The starting design is an antibody Fv modelled against a DUF4242 domain-containing protein from Bradyrhizobium, with VH making most of the contacts. All structures and outcomes here are computed predictions, untested by experiment.

Target: MPRFMIERNFAERLEMTKEGADRVNRINDEEGVRWLLTFLSADKRKTYCLYEAESAEAIRNAARRNDIPADVIIQVDEIRPAMFA

Starting design: VH: EVQLQQSGTVLARPGASVKMSCEASGYGADDLVIHWLKKRPGQGLEWIGTINSYIGARSYNQRFKGKAKLTAVTSTSTAYMELSSLTNEDSAVYYCTRREGGKGGKSMKSYWGQGTTLTVSS VL: DIQMTQTTSSLSASLGDRVTISCRASQDIGNELTWYQQKPDGTVKLLIYYASKLQSGVPSRFSGSGSGTDYSLTISNLEQEDVANYFCQQYFTYPPTFGGGTKLEIK

The two are predicted to dock like this:
């Protein structure tokens, strides 16, 4: 399944709770997208989220239902130094 | 299902700040995601911004960055909007709304508060 | 920003008439458009979503049509309770934007 990196920008510091994450995952599951991990900026106003999904459109649908931004969506693959050892 | 009750009419002077509220009640009211809209006479509605309390996310229309500040208190299911540095251009009716989209776009529900009238005059 | 235009600001029609209200977007919005009704008492109701899908509880005399940049709301068999302001909204991209509204009156 393709992987995507989503850049999200927030006006205020992000304050995620367990309950919030559970709701995000529930809506994502319904839309056929899977949240793998997130890198959160030090000021807590920007995220880089790694997702699995069939398409960028599925990610946009999930973002709309979660009411969170999806400012940039780029299909990506993982490269690790160990892959070249 | 969800009902949105907004605070009452506000009269303010230029340069002041005001804070208005939107209280959600009914089934599902603890899912506090609120959109704020501005309606001036003779003009269409403008989207001000959205607060998503689950993750503390806030999104603003660029035109309202620095003008509006959105907050929420989840224990009381109440969203707030503060408007600062008021001018006559801020005189309007302000609505809070909530929208619930269904899986794959197969449904949509929309809930509106009754509106809060703000009048800014010298 | 996507500009939404309703060129007709008011309509006057008779009971039983069929009326059509137009909404034009400044670019293709992929049918991601809602129609709202605002009654004189200020209450707002969603009528149509995704350009043509009728919201539950809305009378079938309301219908939506269009695609791309041009959209319409049609009210058949006009009734007194249909006196209201009707406006469109696109939700294709941020910021969501609205038409200026069309006020419908019964003569």
């Amino acid at each position: 399944m393709p992987r995507f990196m989503i850049e999200r920008n927030f006006a205020e510091r992000l304050e995620m709770t367990k309950e919030g994450a559970d709701r995000v995952n529930r809506i994502n599951d319904e839309e056929g997208v899977r949240w793998l991990l997130t890198f959160l900026s030090a000021d807590k106003r920007k995220t880089y989220c790694l997702y699995e999904a069939e398409s960028a459109e599925a990610i946009r649908n999930a973002a709309r239902r979660n009411d969170i931004p999806a400012d940039v969506i780029i299909q990506v693959d993982e490269i690790r130094p160990a892959m070249f050892a | 299902e969800v009902q949105l009750q907004q605070s009452g009419t506000v009269l303010a002077r230029p340069g002041a700040s005001v804070k208005m509220s939107c209280e959600a009640s009914g089934y599902g009211a603890d899912d506090l995601v609120i959109h704020w809209l501005k309606k001036r006479p003779g003009q269409g509605l403008e989207w001000i911004g959205t607060i998503n309390s689950y993750i503390g996310a806030r999104s603003y229309n660029q035109r309202f960055k620095g003008k509006a500040k959105l907050t929420a208190v989840t224990s009381t299911s109440t969203a707030y909007m503060e408007l600062s540095s008021l001018t006559n251009e801020d005189s309007a009716v302000y609505y809070c709304t909530r929208r619930e989209g269904g899986k794959g776009g197969k449904s949509m529900k929309s809930y509106w508060g009754q509106g809060t009238t703000l009048t800014v005059s010298s | 920003d996507i500009q939404m235009t309703q060129t007709t600001s008011s309509l006057s029609a008779s009971l039983g008439d069929r009326v059509t209200i137009s909404c034009r977007a400044s670019q293709d919005i992929g049918n991601e458009l809602t129609w709202y009704q605002q009654k004189p008492d200020g209450t707002v109701k969603l009528l149509i979503y995704y350009a043509s899908k009728l919201q539950s509880g809305v009378p079938s005399r309301f219908s939506g049509s269009g695609s791309g940049t041009d959209y319409s709301l049609t009210i058949s068999n006009l009734e007194q309770e249909d006196v209201a302001n009707y406006f469109c909204q696109q939700y294709f991209t941020y910021p969501p934007t609205f038409g200026g509204g069309t006020k419908l009156e019964i003569k």

Numbering is sequential along each chain. Binder residues are labelled VH or VL, and unlabelled residues are the target's.

CDR-H2 lies along the target's loops. VH Ile55 nestles against Leu14, Met16 and Ile68, VH Arg58 pairs backbones with Ala11, and VH Asn52 hydrogen-bonds to the backbone of Asn66 and Asp67. CDR-H3 reaches Glu30, Glu31 and Arg65 on the helices, while salt bridges join VH Asp31 to Arg23 and VL Glu32 to Arg64.

## Step 1: Two tyrosines and a glycine

What do VH Tyr54Gln/Gly56Thr and VL Tyr91Leu do?

Prediction: The variant is expected to bind more weakly. VH Tyr54 had leaned on Arg23 and hydrogen-bonded to it, while the other two residues only grazed the target. The variant cannot be placed reliably, so the cause is unclear.

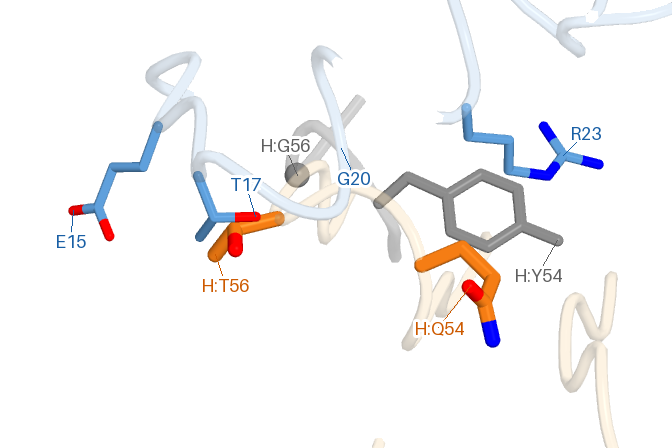
VH Tyr54Gln/Gly56Thr near target Glu15 and Arg23, with old side chains gray, new ones orange and target residues blue. The close-ups each come from a single predicted structure, whose polar contacts are dashed; the discussion ignores those that don't recur across predictions.

## Step 2: Moving an arginine

How does VH Thr50Tyr/Gly56Arg/Arg58Gly fare?

Prediction: It is far inferior by the score, with no dependable pose. VH Thr50 had no lasting contact, but glycine at VH 58 might loosen the backbone that pairs with Ala11.

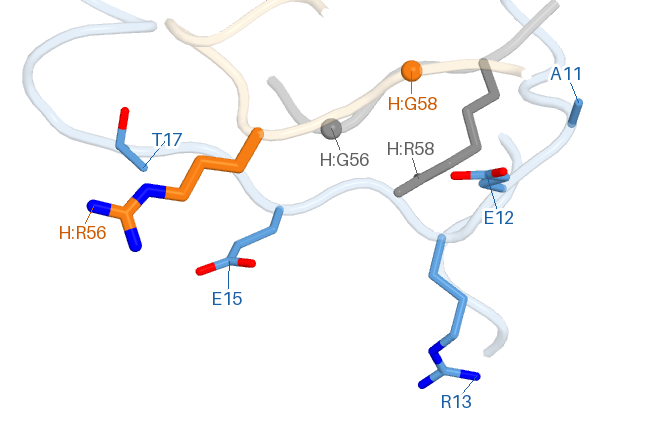
VH Gly56Arg/Arg58Gly beside target Ala11, Glu12 and Glu15.

## Step 3: Two smaller, one larger

What about VH Tyr54Asn/Ile55Val/Gly104Arg?

Prediction: The predicted effect is strongly negative, and the pose is uncertain. VH Gly104 had bonded to Glu31 through its backbone, an approach that may leave little room for arginine, though this mutation is not isolated.

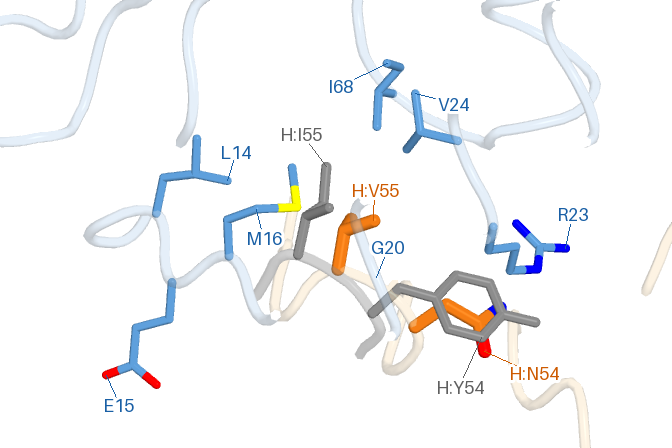
VH Tyr54Asn/Ile55Val with target Met16, Arg23 and Ile68.

## Step 4: One hydroxyl

Does VH Ser53Ala matter?

Prediction: This is expected to be a much weaker binder, so the start remains the working design. The serine had no stable target contact, and the variant has no trustworthy pose. Contacts cannot explain the loss; perhaps the hydroxyl helps shape CDR-H2.

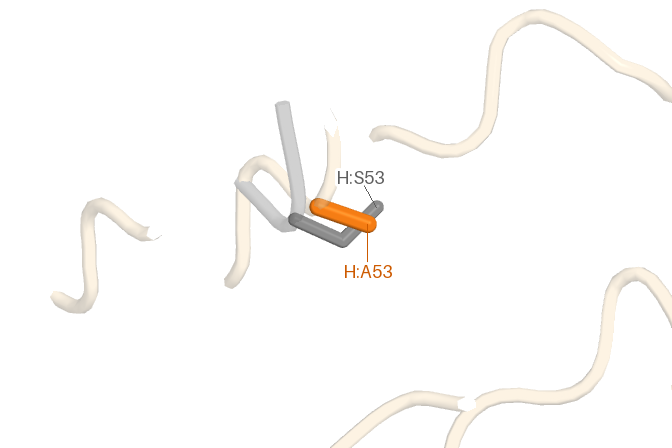
VH Ser53Ala, with no target residue close enough to draw.

## Step 5: Three loops

What follows from VH Arg58Ile/Gly101His with VL Pro96Leu?

Prediction: The variant is predicted to bind much more tightly and becomes the working design. VH Ile58 keeps the backbone bond to Ala11 and now packs against it as well as Glu12. VH His101 likewise keeps its bond to Arg65 while adding packing against Arg64 and Arg65.

Extra packing around existing bonds plausibly helps, even though VH Ile55 loses its backbone bond to Glu15. VL 96 stays off the target but could contribute indirectly.

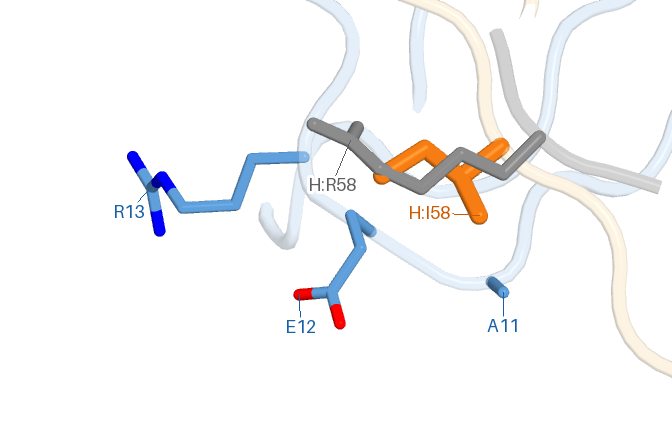
VH Arg58Ile beside target Ala11, Glu12 and Arg13.

## Step 6: Charges and lengths

How do VH Ile55Val/Gly105Arg and VL Gly30Asp/Glu32Asp compare?

Prediction: The result is superior by the score, and all four mutations carry forward. VH Arg105 forms a salt bridge with Glu57 where glycine had no hold, a possible source of the gain. VH Val55 gives up Gly20 but retains Met16 and Ile68, and VH Gly56 gains a backbone bond to Glu15. VL Asp32 preserves the Arg64 bridge, while VL Asp30 finds no regular partner.

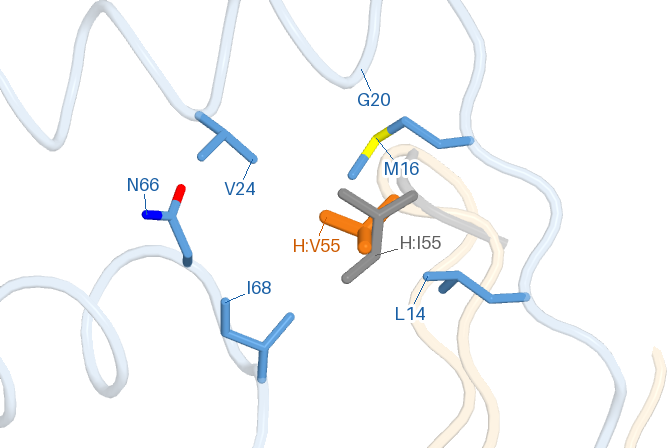
VH Ile55Val among target Met16, Gly20 and Ile68.

## Step 7: Ring to amide

What does VH Tyr54Asn do alone?

Prediction: Computed binding is about level, and the working design keeps tyrosine. Asparagine still touches Arg23 but drops the hydrogen bonds to Asn66, suggesting that they add little here.

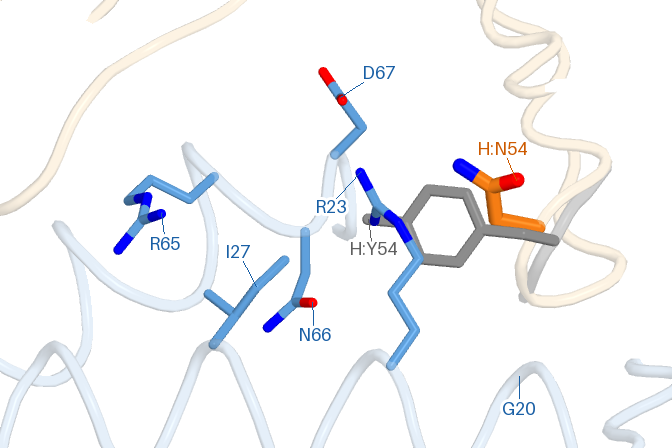
VH Tyr54Asn near target Arg23 and Asn66.

## Step 8: Reversing a charge

What happens with VH Val33Asn/Lys103Asn/Arg105Asp?

Prediction: Binding is predicted to be far weaker. The asparagines touch Asp67 and Glu30, respectively, but VH Asp105 loses the Glu57 bridge and may be repelled by that acid. Hydrogen bonds from CDR-H2 to the backbone of Asn66 and Asp67 are also lost.

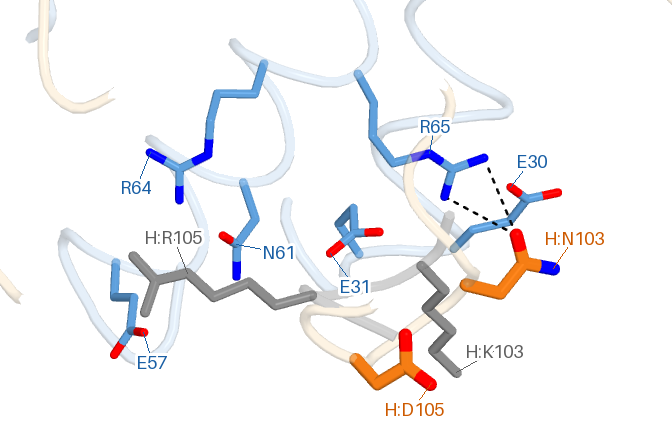
VH Lys103Asn/Arg105Asp with target Glu30, Glu57 and Arg64.

## Step 9: Aromatics in CDR-H2

Where does VH His35Asn/Tyr54Phe/Ala57Tyr lead?

Prediction: The predicted effect is negative. VH Tyr57 keeps Phe10 and adds Pro69, while VH Phe54 lets go of Asn66 and VH Asn35 loses a faint touch on Asp67. Since step 7 tolerated losing the Asn66 contacts, the explanation remains open.

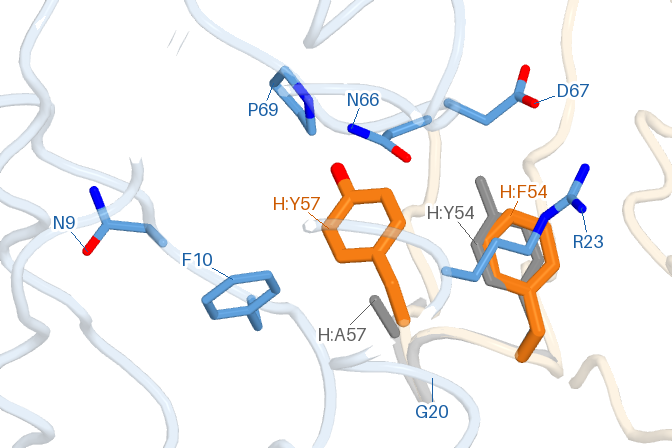
VH Tyr54Phe/Ala57Tyr near target Phe10, Arg23 and Pro69.

## Step 10: Changing reach

What comes of VH Asp31Glu/Ser59Arg/Gly102Thr with VL Tyr94Thr?

Prediction: A weaker binder is expected. VH Arg59 turns glancing contacts into an Asp71 salt bridge, a bond to the Asn9 backbone and packing against Pro69. However, VH Glu31 loses the Arg23 bridge, VL Thr94 falls out of contact and VH Gly56 loses its Glu15 bond. These losses may outweigh the additions.

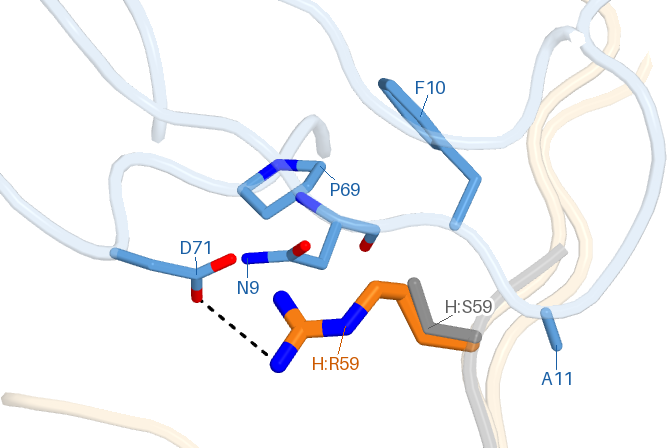
VH Ser59Arg with target Asn9, Pro69 and Asp71.

## Step 11: Relocating an acid

How do VH Val55Leu/Gly56Asp and VL Asp32Phe perform?

Prediction: They are far inferior by the score. VL Phe32 rests against Arg64 but cannot pair with its charge as aspartate did. VH Leu55 trades Ile68 for Gly20 and Val24, and VH Asp56 loses the backbone bond to Glu15, whose charge may repel it.

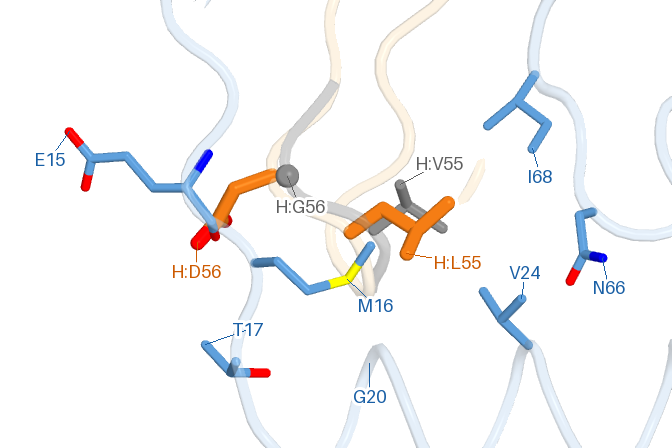
VH Val55Leu/Gly56Asp beside target Glu15, Met16 and Val24.

## Step 12: Two glycines and a ring

What is the effect of VH Gly56His/Gly102Glu with VL Tyr94Phe?

Prediction: The variant is predicted to bind much more weakly. VH His56 touches Glu15 without the backbone bond, and VH Val55 loses Ile68, suggesting that the ring displaces the loop. VH 102 still only skims the target, while VL Phe94 settles against Pro69.

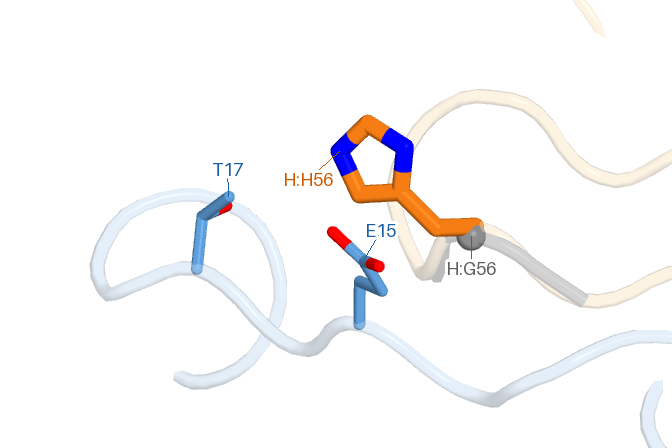
VH Gly56His near target Glu15 and Thr17.

## Step 13: Revisiting positions

What about VH Val55Ile/Ile58Arg/His101Asp with VL Asp32Glu?

Prediction: The computed effect is large and negative. Three mutations restore starting residues. VH Ile55 gains contacts, but VH Arg58 loses packing against Ala11, and VH Asp101 trades Arg64 packing for Arg65. This fits the reading of step 5, although CDR-H2 also loses hydrogen bonds to Asn66 and Asp67.

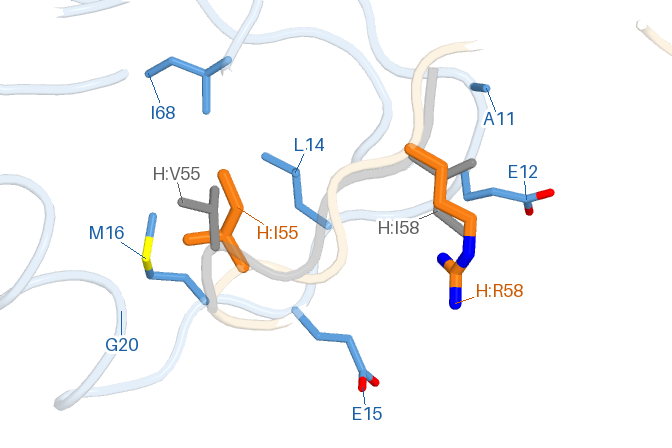
VH Val55Ile/Ile58Arg with target Ala11, Met16 and Ile68.

## Step 14: Flexible side chains

Does VH Asn52Gln/Gly56Met/His101Gln shift the balance?

Prediction: Expected binding is essentially unchanged, so the working design stays. VH Gln52 keeps the Asn66 bond but merely packs against Asp67, and VH Gln101 keeps the Arg65 bond. VH Met56 loses the backbone bond to Glu15, but VH Val55 takes it over, perhaps compensating.

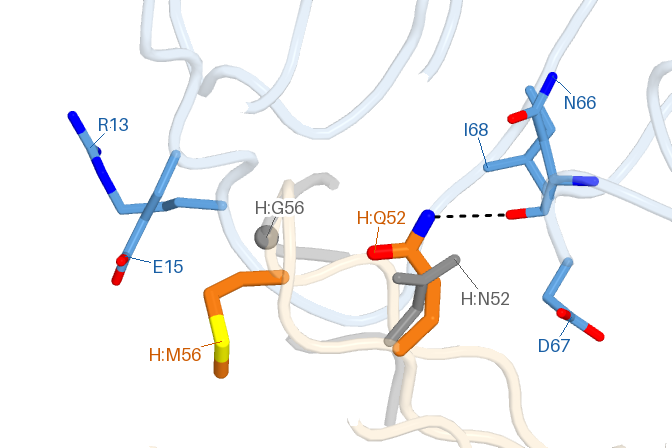
VH Asn52Gln/Gly56Met near target Glu15, Asn66 and Asp67.

## Step 15: A ring in CDR-L3

What does VL Leu96Phe change?

Prediction: It is expected to give a stronger binder, which becomes the working design. Neither side chain holds the target directly, but VL Tyr94 now packs against Ile68 and Pro69. Phenylalanine may support the loop in a more favorable position.

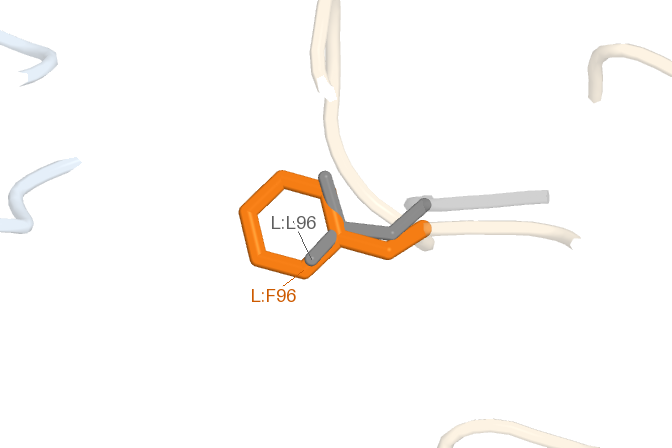
VL Leu96Phe, with no target residue near enough to show.

## Step 16: Four tyrosines

How does VH Gly56Tyr/His101Tyr/Gly102Tyr/Lys103Tyr turn out?

Prediction: It is far inferior by the score and is not kept. The rings may crowd the backbone bonds from VH 56 to Glu15 and VH 101 to Arg65, but without a reliable pose this is conjecture.

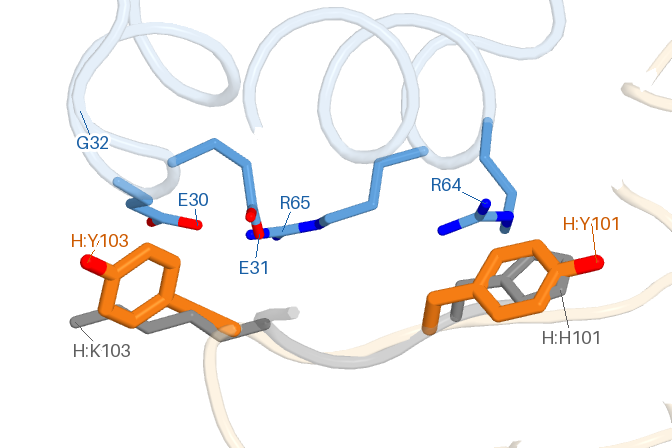
VH His101Tyr/Lys103Tyr with target Glu30, Arg64 and Arg65.

## What this target wants

The best design comes from step 15 and is predicted to bind far more tightly than the start, with a confidently modelled interface. It carries VH Ile55Val/Arg58Ile/Gly101His/Gly105Arg and VL Gly30Asp/Glu32Asp/Pro96Phe.

Final design: VH: EVQLQQSGTVLARPGASVKMSCEASGYGADDLVIHWLKKRPGQGLEWIGTINSYVGAISYNQRFKGKAKLTAVTSTSTAYMELSSLTNEDSAVYYCTRREHGKGRKSMKSYWGQGTTLTVSS VL: DIQMTQTTSSLSASLGDRVTISCRASQDIDNDLTWYQQKPDGTVKLLIYYASKLQSGVPSRFSGSGSGTDYSLTISNLEQEDVANYFCQQYFTYPFTFGGGTKLEIK

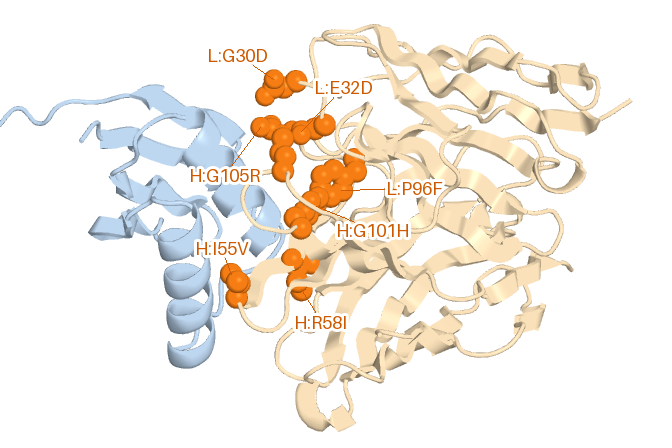
The final complex, with the target pale blue, the binder pale orange and side chains that differ from the start as orange spheres.

Along the target's loops, the predictions favor backbone pairing supported by compact hydrophobic side chains: VH Val55 against Met16 and Ile68, VH Gly56 bonded to Glu15, and VH Ile58 bonded to Ala11. Polar VH Asn52 holds the backbone of Asn66 and Asp67.

On the helices, they favor complementary charges, with aspartates at VH 31 and VL 32 facing Arg23 and Arg64, and VH Arg105 facing Glu57. VH His101 adds a ring against Arg64. Away from direct contact, aromatic VL Phe96 is the only gain traced to a single mutation.

The predictions argue against removing the VH Ser53 hydroxyl. More tentatively, because these mutations came in groups, they also disfavor breaking the salt bridges, loading CDR-H3 with tyrosines and replacing VH Gly56, where only the methionine variant held level.